# Reshaping an antibody Fv against hemerythrin

The target is hemerythrin from an Acidimicrobiaceae bacterium.

Target sequence: MDAIELLTGDHDEVRRLFDQFRSASDADNEDQERELQRQIFVELETHTRIEEDVFYPAVKELGVDGLTETVAEGIQEHHVVKVLMREIEDLSDHSVFKAKMTVLIENVEHHAEEEESDIFPQLREHMGQERLDELGDQLAAAK

Starting Fv, numbered sequentially along each chain: VH: EVQLQQSGAELVKPGASVKLSCTASGFTFTSYKDHWVKQRPEQGLEWIGRINSKTGKTRYDPKFQGKATITADTSSNSAYLQVSSLTSEDTAVYYCARGPFSSSKKNYWGQGTSVTVSS VL: DIQMTQTTSSLSASLGDRVTISCRASQDVIGKLNWYQQKPDGTVKLLIYYGALFQSGVPSRFSGSGSGTDYSLTISNLEQEDVATYFCQQGLNFGLTFGGGTKLEIK

Predicted structure:
């Protein structure tokens, strides 16, 4: 499993959890909302950490024009997600909880789409398959 | 590069409706949100709402709910803003903007369309 | 709703001056703050995004700073082409919520 397949798999798992959260939220199932929120946060914490520690440094090493700026933007998007996660964990007001989860989900979906549309094609073009496989092993080991 | 071309100036009567268009060219094939922004003379910019071009879902600022209708036609890379029950308060320049608001690389603006509501 | 406030509506300065335009959000926008330039002809252009990151082609005399609820745009070495209205905009909740704008003129 190369790096792009691994990270896309992480994005797809998070999207699956988002769909389940939306269903639970539409049904006002507060217990299920909180369980899904907890599962989402575990996935997001792991995903953002391996991207920052392993993936983004490798992307910057390619030296492709614009990728350093794209990585910097991604790190700021991770910061937004981390702040929102901290705020959501301590919330007791259900209407504010729902609102902040909606903002979180939208920011994560945006971030995933940007990586898939901008970064991943650049890696396919400029990083050989052998390096992508090696990076995938490094990402898996970092989890 | 993406370019957004908006429809021409409109002179309309109170009580009527107007439909403005915004057509993208030179874009890469990615999902975008199309936003509409209002600017009255000597006033600031007001967000009206947006449409997700892929899903067709809309969101509106509460004060434009029921007043504005945003639609899209992906086959022509176009978005539309309809403003109904026009009054003098609707006299403004209307801008379309395309892109996620958290990413500057894909945040493009049209040239604006002037709408004048005259009794 | 997040409210964006620019308390200075107009500002007059001399060529070569350093000017600072302030923006305040009604709540923490977690750095999702953009700055736009609107030229007198109506043309709108993004200058600074995420509080301090530069759009390609923006002169280095523009800089952004701030965090939380308080942000600023600084123009060093003011030039005639900088005559414009400057808007801040928050992007946290996917609305394009703008400040009231600060009109900059050269005296």
């Amino acid at each position: 499993m190369d790096a792009i397949e691994l990270l896309t798999g992480d994005h797809d798992e998070v999207r699956r959890l988002f769909d389940q959260f939306r269903s639970a939220s539409d049904a006002d199932n507060e217990d299920q909302e909180r369980e899904l929120q907890r599962q989402i946060f575990v996935e997001l914490e792991t995903h953002t950490r391996i991207e920052e520690d392993v993936f983004y440094p490798a992307v910057k090493e390619l030296g492709v024009d614009g990728l350093t700026e794209t990585v910097a933007e991604g790190i700021q998007e991770h910061h937004v997600v981390k702040v929102l996660m901290r705020e959501i964990e301590d919330l007791s007001d259900h209407s504010v909880f729902k609102a902040k989860m909606t903002v979180l989900i939208e920011n994560v979906e945006h971030h995933a789409e940007e990586e898939e549309s901008d970064i991943f094609p650049q890696l396919r073009e400029h990083m050989g398959q052998e390096r992508l496989d090696e990076l995938g092993d490094q990402l898996a080991a970092a989890k | 590069e993406v370019q957004l071309q908006q429809s021409g100036a409109e002179l309309v009567k109170p009580g009527a409706s107007v439909k403005l268009s915004c057509t993208a060219s030179g874009f890469t094939f990615t999902s975008y949100k199309d936003h509409w922004v209002k600017q009255r003379p000597e006033q600031g910019l007001e967000w009206i709402g947006r449409i997700n071009s892929k899903t067709g879902k809309t969101r509106y600022d509460p004060k434009f709910q029921g007043k504005a209708t945003i639609t899209a036609d992906t086959s022509s890379n176009s978005a539309y803003l309809q403003v109904s029950s026009l009054t003098s308060e609707d006299t403004a320049v209307y801008y379309c903007a395309r892109g996620p608001f958290s990413s500057s690389k894909k945040n493009y603006w049209g040239q604006g369309t002037s709408v004048t509501v005259s009794s | 709703d997040i409210q964006m406030t620019q308390t200075t509506s107009s500002l007059s300065a001399s060529l070569g001056d350093r000017v600072t335009i302030s923006c305040r959000a009604s709540q923490d926008v977690i750095g999702k703050l953009n700055w736009y330039q609107q030229k007198p002809d109506g043309t709108v252009k993004l200058l600074i995004y995420y509080g301090a990151l530069f759009q390609s082609g923006v002169p280095s005399r523009f800089s952004g700073s701030g965090s939380g609820t308080d942000y600023s745009l600084t123009i060093s070495n003011l030039e005639q082409e900088d005559v414009a209205t400057y808007f801040c905009q928050q992007g946290l909740n996917f609305g394009l919520t703008f400040g009231g704008g600060t009109k900059l003129e050269i005296k």

Nothing here is measured in an assay; all structures and binding effects are a model's predictions.

## The heavy-chain CDR3 loop and its light-chain neighbors

The first variant swaps heavy-chain K to T at position 105 and K to H at position 106. K105 hydrogen-bonds to target T70, and K106 forms salt bridges with target E114 and D118. The modelled interaction gets weaker, and both swaps are dropped. No reliable pose emerges, but removing positive charge probably suits this acidic surface poorly.

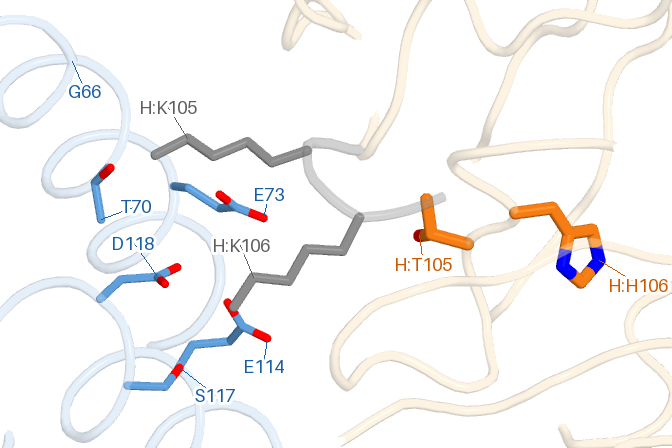
Heavy-chain K to T at 105 and K to H at 106, overlaid on the earlier pose near target T70, E114 and D118, with old side chains gray, new ones orange and target residues blue. Throughout, dashed lines are the polar contacts of just the one model drawn; only those that persist from model to model count as bonds in the text.

Next come heavy-chain S to E at position 102 and S to D at position 103, with light-chain F to L at position 94. The serines hydrogen-bond to target H110 and E73 respectively, while F94 rests against target E106. Predicted binding is about the same, so the starting design stays. Both hydrogen bonds vanish, suggesting they contribute little, and L94 preserves the E106 contact.

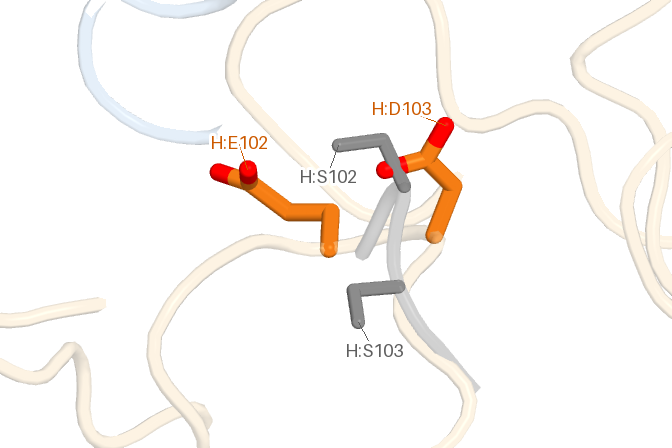
Heavy-chain S to E at 102 and S to D at 103, with the old binder overlaid on the new pose.

A light-chain variant swaps I to D at position 30, Y to G at position 50 and F to V at position 94. I30 nestles against target V80, V83 and L84, Y50 meets target Q76, and F94 meets target E106. It is predicted to bind worse and is discarded. Its placement is uncertain, though a carboxylate facing a hydrophobic patch is a plausible liability.

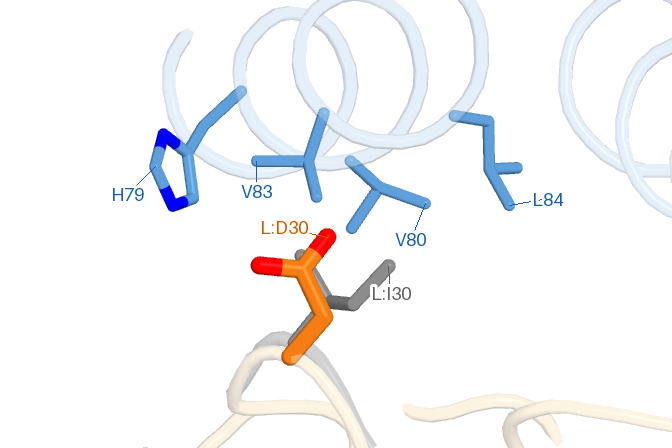
Light-chain I to D at 30, overlaid on the earlier pose beside target V80, V83 and L84.

Heavy-chain P to Y at position 100 comes with light-chain Y to G at framework position 49 and L to V at position 92. The old residues touch target H110, E73 and V103 respectively, and L92 adds a backbone hydrogen bond to target N107. The modelled interaction weakens, leaving the starting design in place. There is no trustworthy pose, but the smaller light-chain residues may leave gaps.

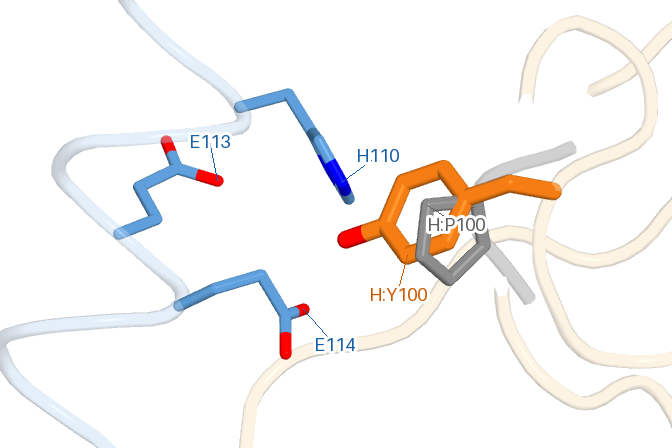
Heavy-chain P to Y at 100, overlaid on the earlier pose near target H110, E113 and E114.

Another variant swaps heavy-chain K to Y at position 33 and S to R at position 103. K33, in CDR1, has no stable contact, while S103 hydrogen-bonds to target E73. This pair is predicted to bind better and gives the best design so far. Y33 lies against target H110, and R103 forms salt bridges with target E73 and E77 while touching E114. Aromatic packing and complementary charge may both help.

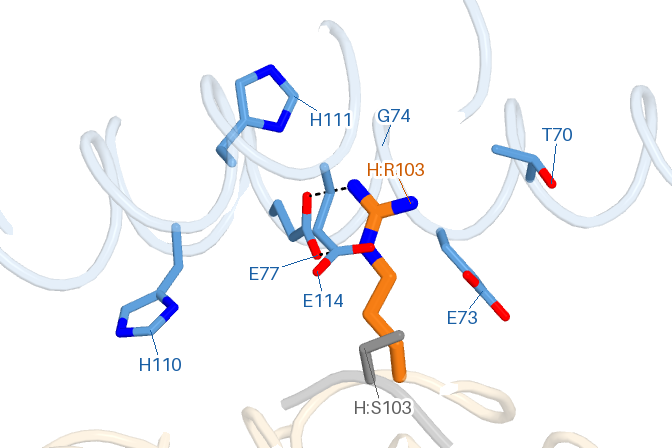
Heavy-chain S to R at 103, with target E73, E77, H110 and E114.

## The light-chain loops and the center of the interface

The light chain now takes K to M at position 32, L to F at position 53 and F to Y at position 94. K32 touches target V80 and hydrogen-bonds to target N107, L53 has no steady partner, and F94 contacts target E106, N107 and H110. The modelled interaction gets stronger, and all three swaps are kept. M32 meets target Q76 and V80, F53 covers target E69, A72 and E73, and Y94 stays on E106.

The pose also shifts. Light-chain I30 gains a backbone hydrogen bond to target Q76, while heavy-chain Y33 and R103 stop packing against target H110 and E73 respectively, and heavy-chain R50 loses a salt bridge to target E106. The new packing probably outweighs these losses.

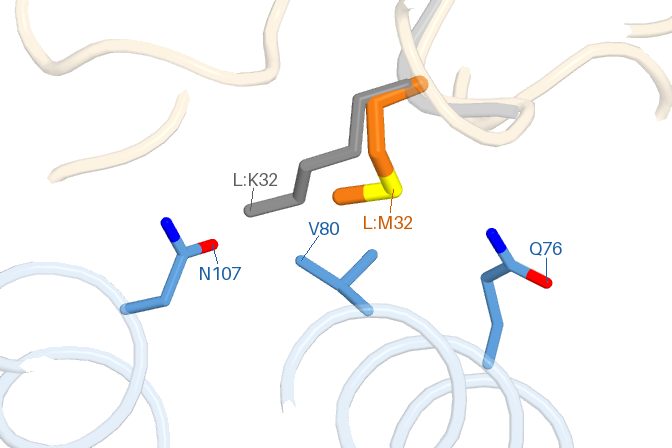
Light-chain K to M at 32, with target Q76, V80 and N107.

Heavy-chain R to L at position 103 is tried with light-chain G to A at position 31 and Y to W at position 50. R103 now contacts target N107 and H110, G31 grazes target Q76, and Y50 lies along target E73, Q76 and E77, hydrogen-bonding to E77. Predicted binding is far worse, and the swaps are rejected. The model cannot settle on a pose. Tryptophan's bulk and lack of a hydroxyl are possible causes, as is the lost arginine.

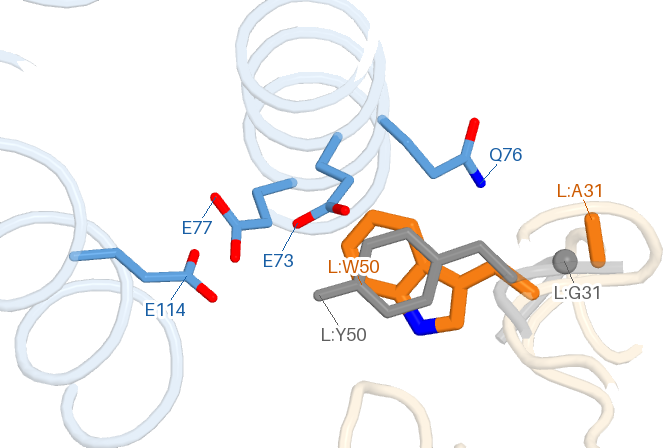
Light-chain Y to W at 50 and G to A at 31, with target E73, Q76 and E77.

The next swaps are heavy-chain K to R at position 105, light-chain F to M at position 53 and light-chain G to P at position 95. K105 now bridges target E73, E77 and E114, F53 covers target E69, A72 and E73, and G95 has no stable contact. The modelled interaction gets much weaker, so none is retained. No dependable pose shows why, but preserving charge evidently does not protect this combination.

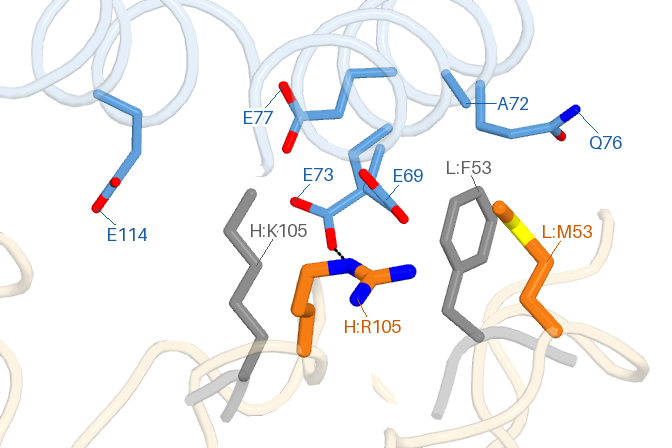
Heavy-chain K to R at 105 and light-chain F to M at 53, with target A72, E73, E77 and E114.

A heavy-chain variant swaps R to N at position 50, F to H at position 101 and S to F at position 102. R50 skims target H110, F101 leans on target E114 and D118, and S102 sits against H110. It is predicted to bind worse and is set aside. In a shifted pose, N50 has no steady partner, while heavy-chain H101, F102 and Y33 gather around target H110, with F102 also reaching target N107. These contacts may not replace the packing lost at E114 and D118.

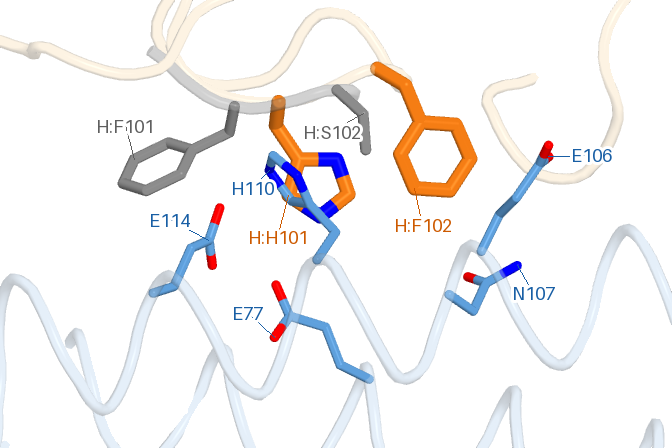
Heavy-chain F to H at 101 and S to F at 102 near target N107, H110 and E114, with the old binder overlaid on the new pose.

## The loops around the acidic rim

Heavy-chain K to R at position 106 is paired with light-chain N to A at position 93. K106 forms a salt bridge with target E73, and N93 brushes target V103. The variant is predicted to bind better and becomes the best design so far. The new residues keep the same partners, and light-chain M32 loses its contact with target Q76, so the contacts do not explain the gain.

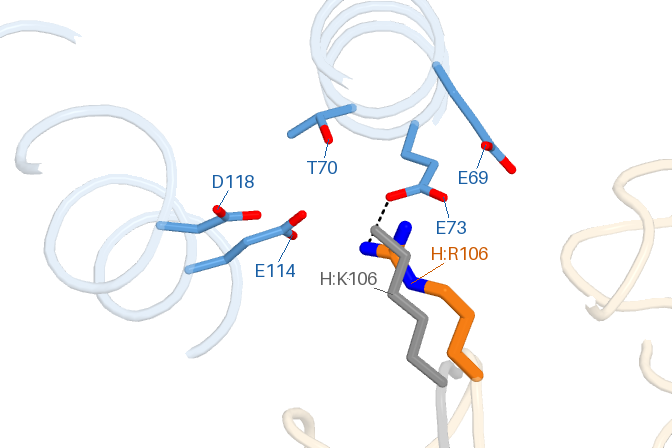
Heavy-chain K to R at 106, with target E69, T70 and E73.

Heavy-chain Y to D at position 33 joins light-chain M to K at position 32 and F to M at position 53. Y33 now hydrogen-bonds to target E113, M32 touches target V80, and F53 rests on target A72 and E73. A much weaker modelled interaction rules this variant out. D33 and K32 hydrogen-bond to target H110 and N107 respectively, and M53 keeps the ring's partners. However, heavy-chain F101 leaves target E114, and heavy-chain K105 loses its bridges to target E77 and E114, so the damage may be indirect.

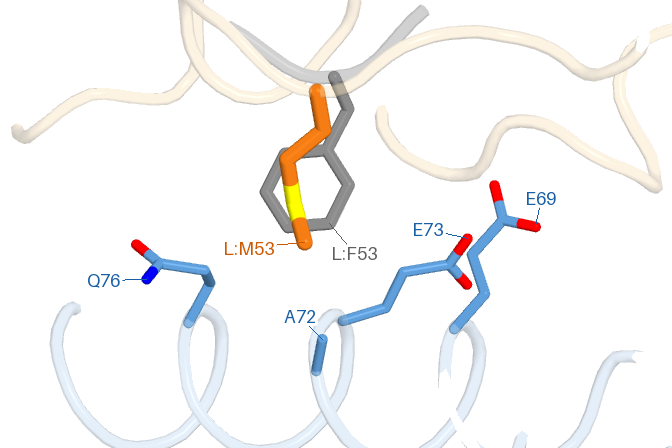
Light-chain F to M at 53, with target A72 and E73.

In heavy-chain CDR1 and CDR2, the swaps are S to R at position 31, N to A at position 52 and R to Y at position 59. S31 has no lasting contact, N52 just reaches target E113, and R59 forms a salt bridge with target E106. Predicted binding worsens, and the best design so far stands. R31 lies against target E113 and S117, but A52 and Y59 find no steady partner. The lost salt bridge may cost more than the added packing returns.

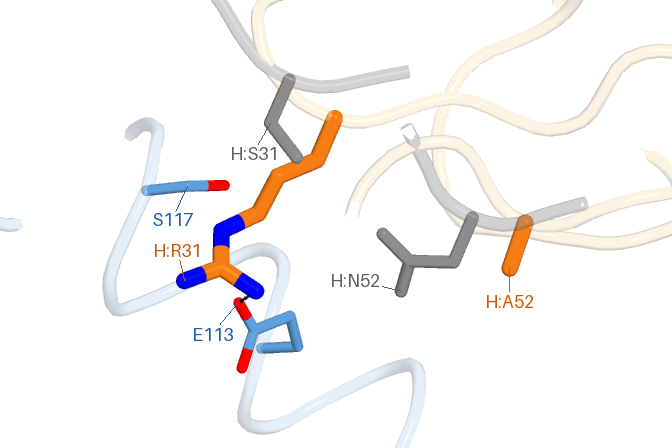
Heavy-chain S to R at 31 and N to A at 52, with target E113 and S117.

Heavy-chain F to L at position 101 accompanies light-chain I to W at position 30 and Y to H at position 50. F101 touches target E114, I30 occupies the target's V80, V83 and L84 patch, and Y50 spans target E73, Q76 and E77. The variant is predicted to bind far worse and is dropped. Its pose is unresolved; tryptophan may overfill the patch, and histidine may fall short of tyrosine's hydrogen bond to E77.

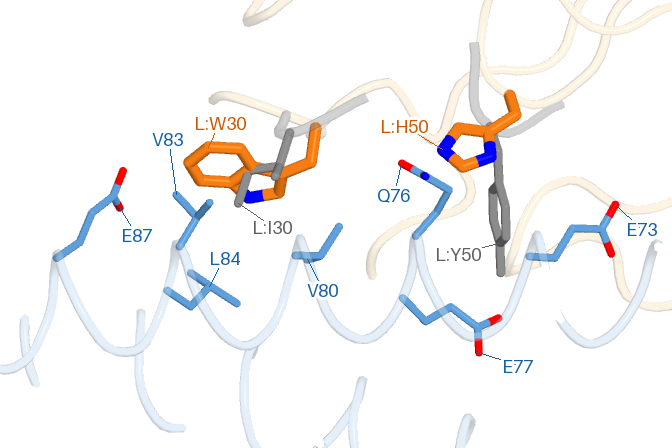
Light-chain I to W at 30 and Y to H at 50, with target Q76, E77, V80, V83 and L84.

Light-chain G to L at position 31 and F to V at position 53 come next. G31 grazes target Q76, and F53 covers target A72 and E73. The modelled interaction gets far weaker, and neither swap is kept. Neither new residue holds a contact, heavy-chain S102 loses a hydrogen bond to target H110, and heavy-chain K105 again parts from target E77 and E114. Valine is probably too short to replace the ring.

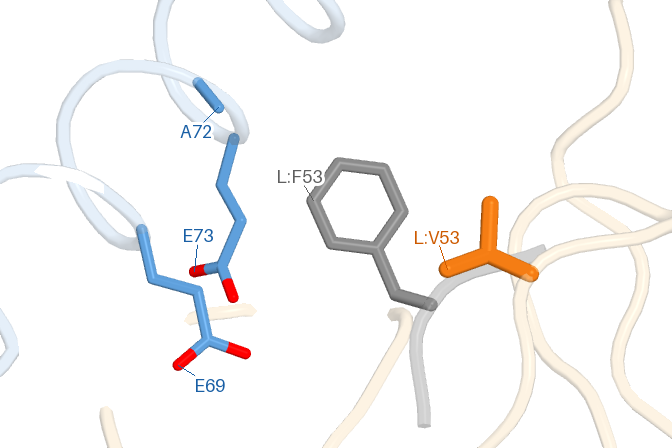
Light-chain F to V at 53, with target E69, A72 and E73.

## The heavy-chain loops and light-chain CDR2

This variant combines heavy-chain Y to R at position 33 and R to H at position 106 with light-chain F to R at position 53. Y33 hydrogen-bonds to target E113, R106 pairs with target E73, and F53 touches target A72 and E73. It is predicted to bind much worse and is discarded. R33 bridges target E114 and D118 and hydrogen-bonds to target S117, but H106 and R53 hold no contact. Heavy-chain K105 loses target E77 and E114, and light-chain Y50 stops packing against E77. New salt bridges apparently cannot offset the disruption of existing contacts.

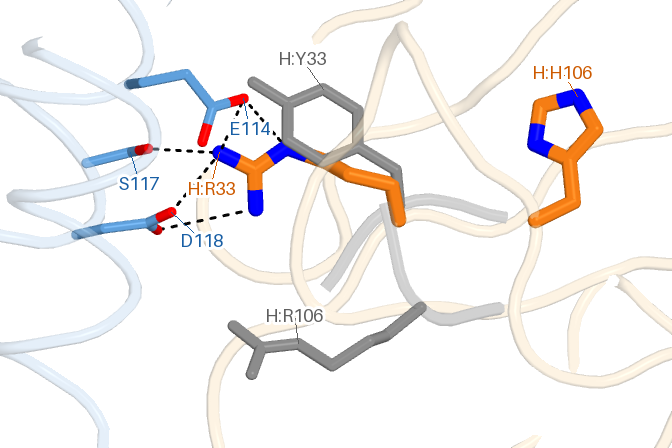
Heavy-chain Y to R at 33 and R to H at 106 near target E114, S117 and D118, with the old binder overlaid on the new pose.

Heavy-chain T to A at position 58 is tried with R to K at position 106. T58 has no stable partner, while R106 bridges to target E73. The modelled interaction weakens, so both old residues remain. The pose shifts, neither A58 nor K106 holds a contact, and heavy-chain S102 loses its hydrogen bond to target H110. Together with the earlier opposite swap, this suggests that arginine suits position 106 better than lysine, although neither variant isolates it.

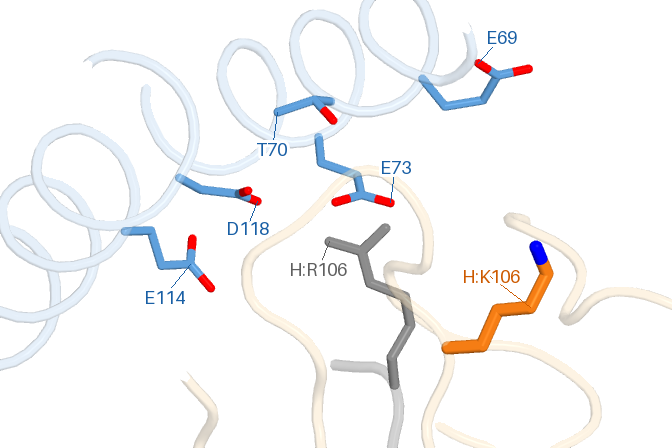
Heavy-chain R to K at 106, with target E69, T70 and E73.

Heavy-chain R to P at position 103 and N to G at position 107 come with light-chain A to S at position 52. R103 rests against target H110, and the other two have no steady contact. The variant is predicted to bind better, and all three swaps are kept. P103 still meets H110, while G107 and S52 remain without partners. Heavy-chain F101 gains target E113 and S117, though heavy-chain S102 loses its bond to H110. Proline and glycine may reshape the loop so that F101 sits more snugly.

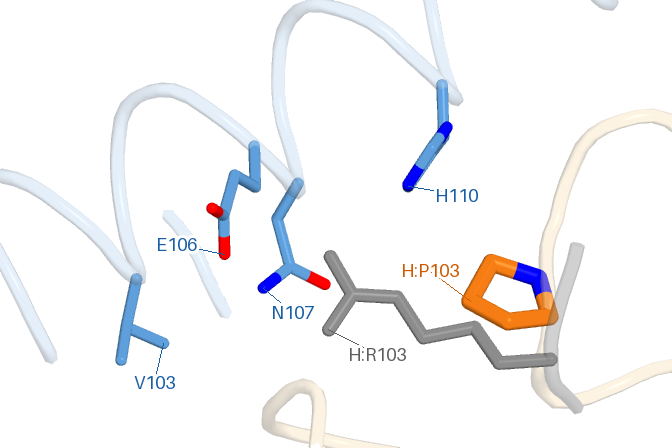
Heavy-chain R to P at 103, with target E106, N107 and H110.

## The interface as a whole

That variant is the best overall, with a confidently modelled interface and far better predicted binding than the start. It carries heavy-chain Y33, P103, R106 and G107, and light-chain M32, S52, F53, A93 and Y94.

Final sequence: VH: EVQLQQSGAELVKPGASVKLSCTASGFTFTSYYDHWVKQRPEQGLEWIGRINSKTGKTRYDPKFQGKATITADTSSNSAYLQVSSLTSEDTAVYYCARGPFSPSKRGYWGQGTSVTVSS VL: DIQMTQTTSSLSASLGDRVTISCRASQDVIGMLNWYQQKPDGTVKLLIYYGSFFQSGVPSRFSGSGSGTDYSLTISNLEQEDVATYFCQQGLAYGLTFGGGTKLEIK

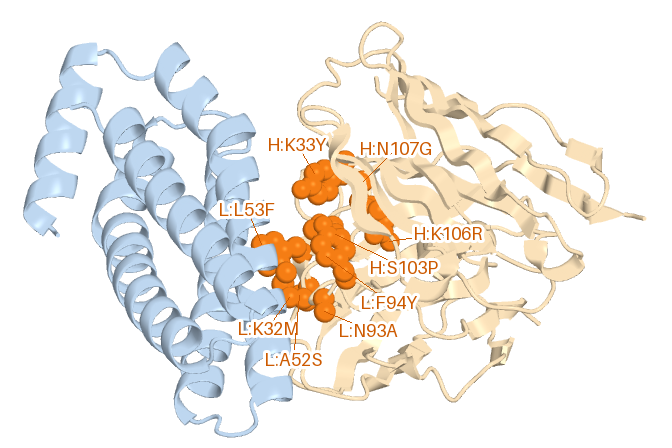
The final complex, with the target pale blue, the binder pale orange and side chains that differ from the start as orange spheres.

Because every variant combines swaps, the preferences at single positions are inferences. Against the target's acidic helices, the predictions favor well-placed positive charge: heavy-chain K105 among target E73, E77 and E114, and heavy-chain R59 beside target E106. They also lean toward arginine at heavy-chain 106, although it has no steady contact in the final model.

They favor aromatic rings along those helices too. Heavy-chain Y33 and light-chain Y94 pack against and hydrogen-bond to target H110, heavy-chain F101 covers target E113, E114 and S117, and light-chain Y49, Y50 and F53 surround target E73. The hydrophobic spots appear to suit medium-sized nonpolar side chains, with light-chain I30 and M32 at target V80 and light-chain L92 at target V103.

The predictions disfavor variants that put acid or extra bulk at light-chain 30, replace light-chain Y50 or F53 or heavy-chain Y33, or pull heavy-chain K105 away from its glutamates, even when new contacts form elsewhere.